Substitutions in a minibinder against a Lacinutrix GIN domain protein

The target is the auto-transporter adhesin head GIN domain-containing protein from Lacinutrix.

Target sequence: MLKQSAYRDSVKQNINLIKMMDSVQMNVLKSNQVMSVFSKSKTVRIEIYDGGQLDGDRITLKANDKTLLTNFETKAEPKVVNLELNAKKTALVLTANNVGTMSTNTAVIEIFVDGQKIRALTNLKTNESTQVDLYLK

Starting minibinder: SEDEERREKVKKALDKLKEELLKILKKRGLSEEEAIETIFVIMAQIVDKTRNEKVKRDIVDYIMFDPAFDKVAENYIIIH

Co-folded model of the target and the binder:
Amino acid sequence: MLKQSAYRDSVKQNINLIKMMDSVQMNVLKSNQVMSVFSKSKTVRIEIYDGGQLDGDRITLKANDKTLLTNFETKAEPKVVNLELNAKKTALVLTANNVGTMSTNTAVIEIFVDGQKIRALTNLKTNESTQVDLYLK
Amino acid sequence: SEDEERREKVKKALDKLKEELLKILKKRGLSEEEAIETIFVIMAQIVDKTRNEKVKRDIVDYIMFDPAFDKVAENYIIIH
């Protein structure tokens, strides 16, 4: 019996895919990763808040060519950005402008899409970015 | 252009793979819905193993845009 093969098949099926019904879990999103999300609605709500201690972390958020937040200091209270999707694919890019008193910039991005909430934890060094792609159907 | 040629080559390869896998999986007794979801998962695993970043993005675009996957794609988040 191929015990390792069965284990690897189970893990491989879930390594880069997360079911939407399981999206309440915190998804760690590294600087070299992109999270791709399907949306039936043109309207998406984004909430960004500090993922750790309040230590002066600042971020810039862009949707394709449009800057939504510039050098914004994250806080415990969520910053709400309501976004209208006007392209088939929207690249939502979060860039760390600094690291605070800790060695990394930690933020939580919550995306409310089609009645679901998707949570991503980012942990970035200065000038590193992470990306969420929103595909509009 | 170079990008258009690459995208077309990727699309043709994935269309062929989708058609071949659909036949195999239905022969093994899966419903069409089950087969389409399995093919989506297989293609997402190919994304994870692809080193060329442009090709990786082409594959994600394919599985997120192809109408065959619409009902499946809305149920998943892909991290790549």

Every structure and outcome here comes from computation, not measurement.

1. Binder Glu53, in helix 3, has no lasting target contact. True or false: Glu53→Lys costs predicted binding. False; it improves, and this mutant becomes the incumbent. Lys53 finds no steady partner either, so the cause is unclear, although binder Asp70 now meets target Phe38.

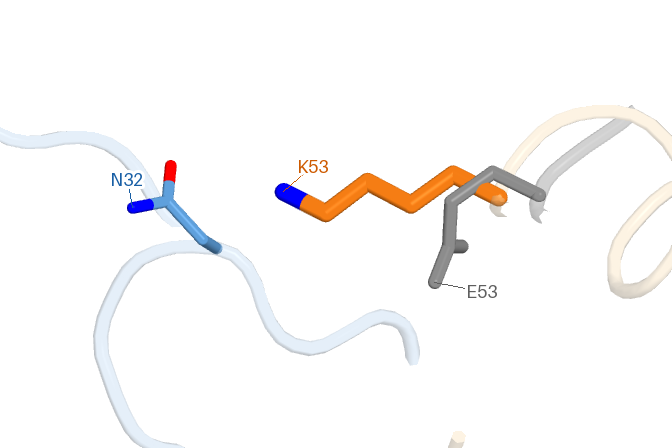
Glu53→Lys near target Asn32, with the old side chain gray, the new one orange and target residues blue. Here and below, any dashes link polar atoms that lie close in one sampled model; the text follows the consensus of the predictions, so the two can differ.

2. Binder Thr38 grazes target Tyr7, while Glu74 rests on target Phe38 and pairs with its Lys40. Does Thr38→Phe + Glu74→Asp compromise modelled binding? Yes, severely. The new phenylalanine contacts target Tyr7 and Val11, and Asp74 keeps the salt bridge. Binder Asp48 and Asp70 lose contacts, which may contribute.

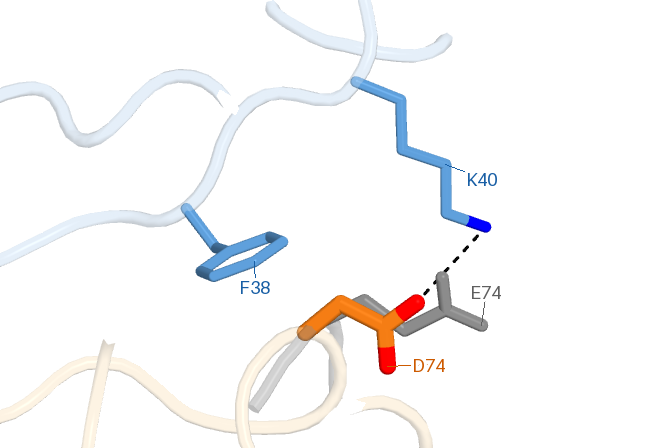
Glu74→Asp beside target Phe38 and Lys40.

3. Binder Ile77, Ile78 and Ile79 lie against a largely hydrophobic target patch including Leu17, Ile18, Met20 and Met35. Might Ile77→Trp + Ile78→Phe + Ile79→Met make a weaker binder? Yes, it is predicted to be far weaker. Their backbone hydrogen bonds survive, but binder Val41 and Ala44 leave target Leu17, suggesting that the combined bulk displaces helix 2.

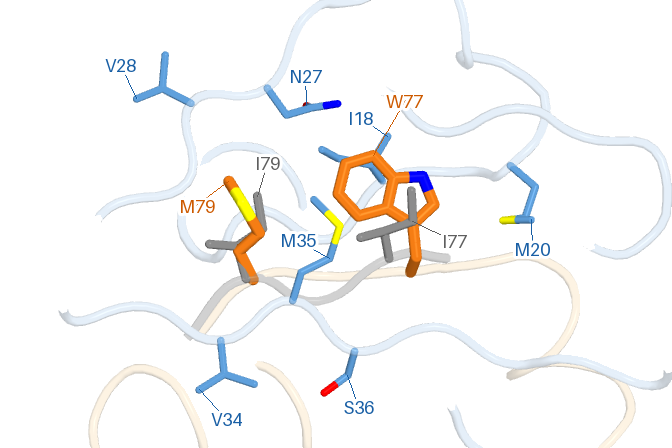
Ile77→Trp + Ile79→Met among target Ile18, Met20, Asn27 and Met35.

4. Binder Val60, in helix 3, just brushes target Ser36 and Tyr135. True or false: Val60→Ile sacrifices predicted binding. True, some is lost. Ile60 still only brushes that pair, so the extra carbon apparently buys nothing there. Contacts shift elsewhere without clearly explaining the loss.

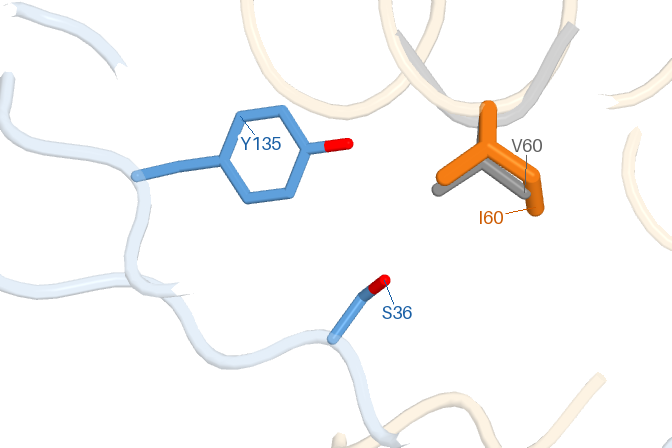
Val60→Ile beside target Ser36 and Tyr135.

5. In the binder's strand, Ile78 touches target Leu17 and shares a backbone hydrogen bond with target Ser36. Tell me, does Ile78→Ser compromise modelled binding? Yes, drastically, and no reliable bound arrangement emerges. Serine probably lacks both the hydrophobic surface and the strand preference that isoleucine supplies.

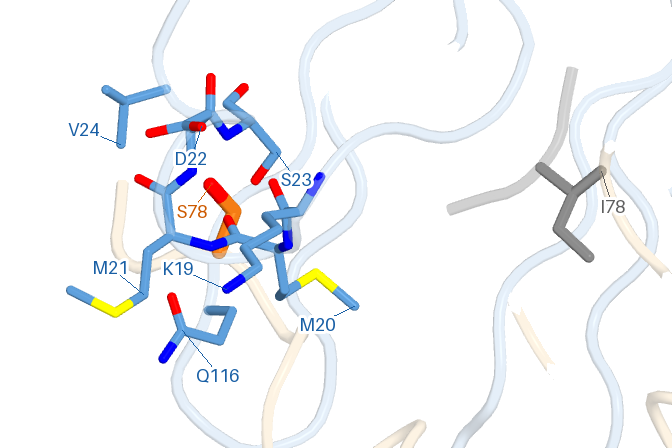
Ile78→Ser, overlaid on the incumbent's pose, with target Lys19, Met20 and Met21.

6. Binder Ile77 contacts target Met20, Met35 and Ile118, while binder Ile79 meets target Ile18, Gln33 and Met35. Would Ile77→Val + Ile79→Met weaken the binder? Yes, predicted binding falls. Val77 adds target Val37, and Met79 trades target Gln33 for Leu29. Both remain hydrophobic, so shape or methionine's flexibility may be the difficulty.

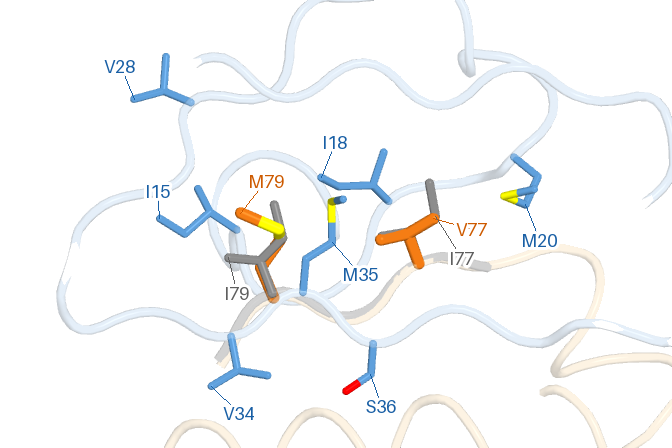
Ile77→Val + Ile79→Met among target Ile18, Met20 and Met35.

7. Binder Phe40, in helix 2, lightly touches target Leu17. True or false: Phe40→Leu costs computed binding. True, it drops. Leu40 has no lasting contact, and neighbouring Val41 also loses target Leu17. The ring may help seat this helix despite touching so little.

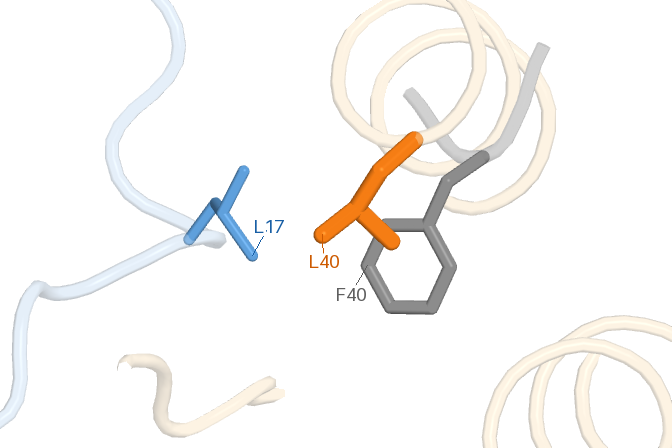
Phe40→Leu beside target Leu17.

8. Binder Ala44 touches target Leu17 and makes a backbone hydrogen bond to its Asn16; binder His80 lies on target Val34 and hydrogen-bonds to its Ser36. Does Ala44→Val + His80→Tyr compromise binding? It doesn't; predicted binding strengthens, and both substitutions enter the incumbent. Those hydrogen bonds go, but Val44 nestles against target Asn16 and Leu17, and Tyr80 keeps the packing and backbone bond with target Val34. Either larger side chain might bury more surface.

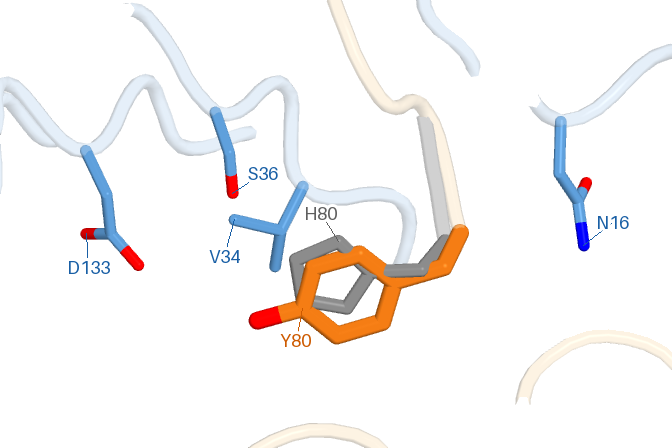
His80→Tyr with target Val34, Ser36 and Asp133.

9. Binder Arg57 faces the similarly charged target Lys89, Ala73 touches target Phe38, and Ile77 occupies the hydrophobic patch. Might Arg57→Leu + Ala73→Phe + Ile77→Asn give a weaker binder? Yes, far weaker in the prediction, with no dependable placement. Polar asparagine among the target's methionines is a plausible culprit, though it is not tested alone.

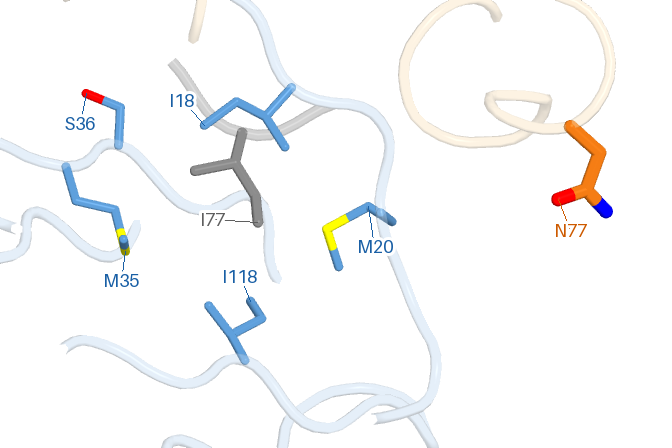
Ile77→Asn, overlaid on the incumbent's pose, with target Met20, Met35 and Ile118.

10. Binder Tyr76 covers target Leu17 and Lys19, while Ile78 and Ile79 bond to the target backbone at Ser36 and Asn16. True or false: Tyr76→Glu + Ile78→Glu + Ile79→Leu forfeits modelled binding. True, a great deal, and the binder's position becomes uncertain. Two carboxylates probably sit poorly along this hydrophobic stretch.

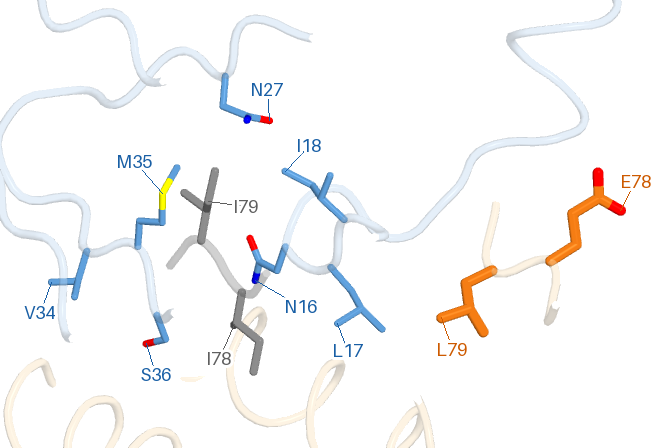
Ile78→Glu + Ile79→Leu, overlaid on the incumbent's pose, with target Leu17, Met35 and Ser36.

11. Binder Thr38 has no steady partner, Arg57 still faces target Lys89, and Ala73 touches target Phe38. Tell me, does Thr38→Ile + Arg57→Glu + Ala73→Lys compromise binding? No, predicted binding improves, and the incumbent takes all three. Ile38 has no steady partner either, Lys73 stays on target Phe38, and Glu57 forms a salt bridge with target Lys89. Turning repulsion into attraction may help, despite nearby target Asp133, but the three effects cannot be separated.

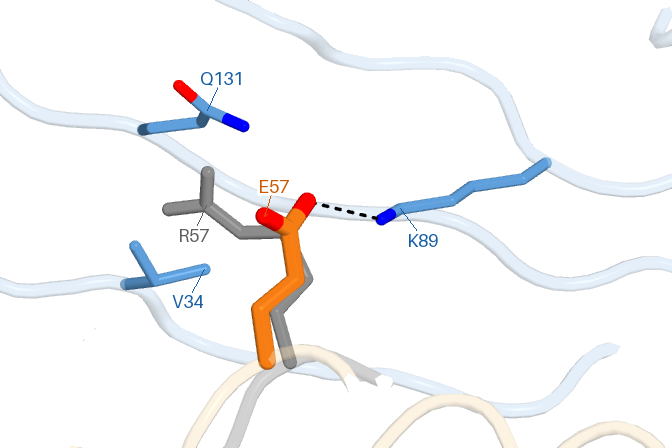
Arg57→Glu with target Val34, Lys89 and Gln131.

12. Binder Val44 touches target Leu17, and Glu74 lies against target Phe38 and Lys40, pairing with the latter's charge. Would Val44→Thr + Glu74→Phe weaken the binder? Yes, computed binding falls sharply. Thr44 shifts to target Ile18, and Phe74 keeps both neighbours but cannot form the salt bridge. That loss, or the added polarity at 44, could be responsible.

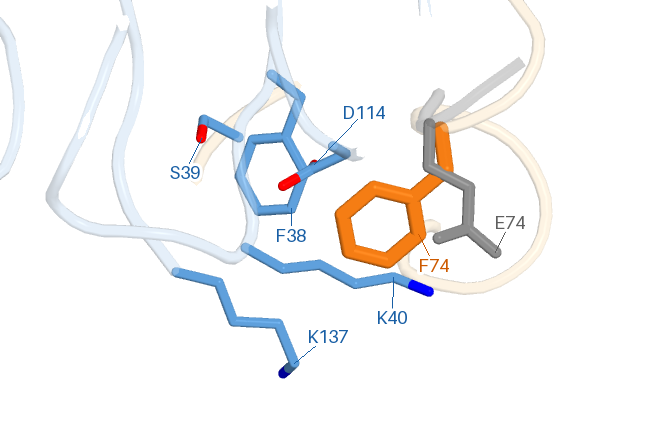
Glu74→Phe with target Phe38, Lys40 and Lys137.

13. Binder Leu30 sits in a loop with no persistent target contact. True or false: Leu30→Asp costs predicted binding. False; it is about the same, and the incumbent stays. Asp30 merely skims target Gln4, so the position seems peripheral.

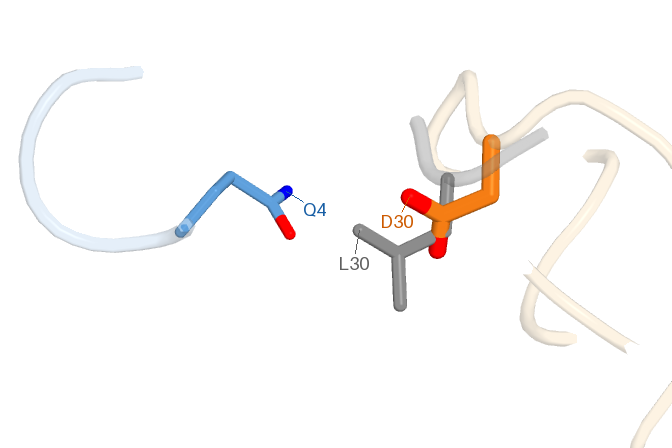
Leu30→Asp near target Gln4.

14. Binder Ile79 rests on target Gln33 and Met35. Does Ile79→Phe compromise modelled binding? No, it is essentially intact, though the incumbent keeps isoleucine. Phe79 reaches target Asn16, Ile18, Asn27, Leu29 and Met35, and bonds to the Asn16 backbone. There appears to be room for a ring, but wider contact brings no clear advantage.

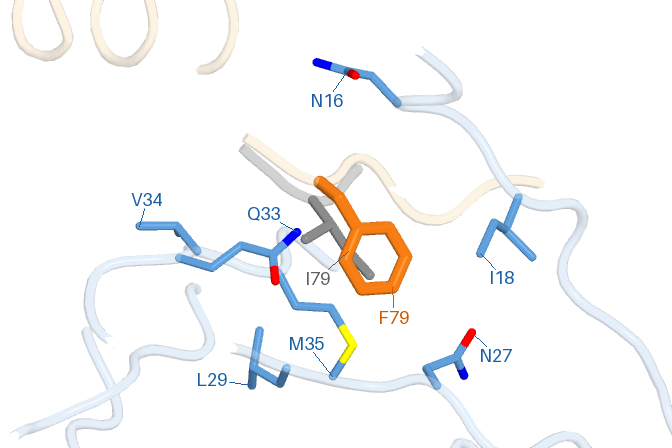
Ile79→Phe among target Asn16, Ile18, Asn27, Leu29 and Met35.

15. Binder Lys73 leans on target Phe38, and Tyr80 on target Val34. Might Lys73→Gly + Tyr80→His make a weaker binder? Yes, predicted binding is much poorer, with no trustworthy complex. Earlier designs tolerate His80, so suspicion falls on glycine, which removes a side chain and may loosen helix 4.

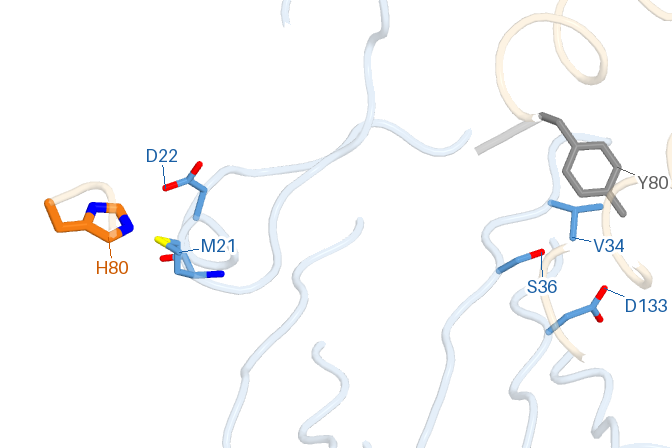
Tyr80→His, overlaid on the incumbent's pose, with target Val34, Ser36 and Asp133.

16. Binder Ile38 lacks a regular contact, while Met64 lies against target Ser36 and Tyr135. True or false: Ile38→Thr + Met64→Asp costs computed binding. True, it declines. Thr38 grazes target Tyr7, Asp64 meets target Phe38, Tyr135 and Lys137, and binder Phe65 loses target Lys88 and Lys89. A charge beside aromatic rings may fit less well than methionine.

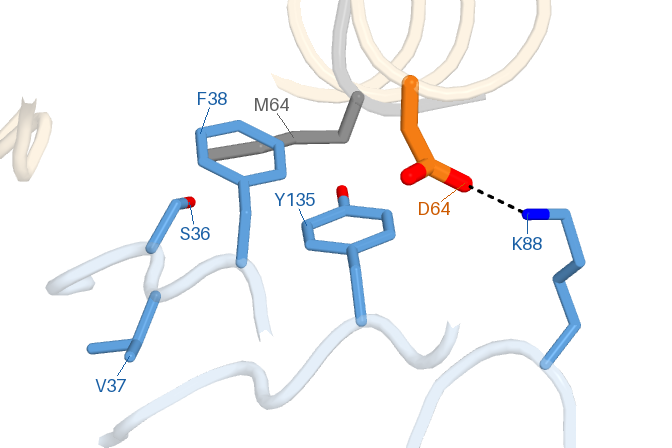
Met64→Asp with target Ser36, Phe38, Lys88 and Tyr135.

The best design is mutant 11, carrying Thr38→Ile + Ala44→Val + Glu53→Lys + Arg57→Glu + Ala73→Lys + His80→Tyr. It is predicted to bind far better than the start, through a confidently modelled interface in which binder Lys53 hydrogen-bonds to the backbone of target Asn32.

Final sequence: SEDEERREKVKKALDKLKEELLKILKKRGLSEEEAIEIIFVIMVQIVDKTRNKKVKEDIVDYIMFDPAFDKVKENYIIIY

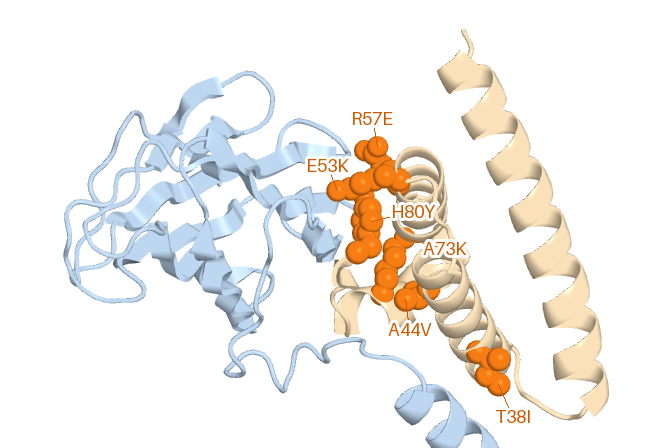
The final complex, with the target pale blue, the binder pale orange and side chains changed from the start as orange spheres.

What, then, does this target want? The predictions favor a binder whose residues 75 to 80 pair with the target backbone at Ile18, Met20, Val34 and Ser36. They favor isoleucine at binder positions 77 and 78 and isoleucine or phenylalanine at 79, flanked in the best design by tyrosines. Binder Phe40 and Val44 cover target Leu17, and hydrophobic Met64 and Phe65 cover target Tyr135.

Around that core, the predictions favor acidic binder residues at 57 and 61 facing target Lys89, glutamate at 74 facing target Lys40, and a helix-friendly residue at 73 against target Phe38. They argue against polar or charged replacements at 76 to 78, enlarging 77 to 79 together, leucine at 40, isoleucine at 60, aspartate at 64 and glycine at 73. Many of these preferences rest on substitutions made together, so they remain tentative.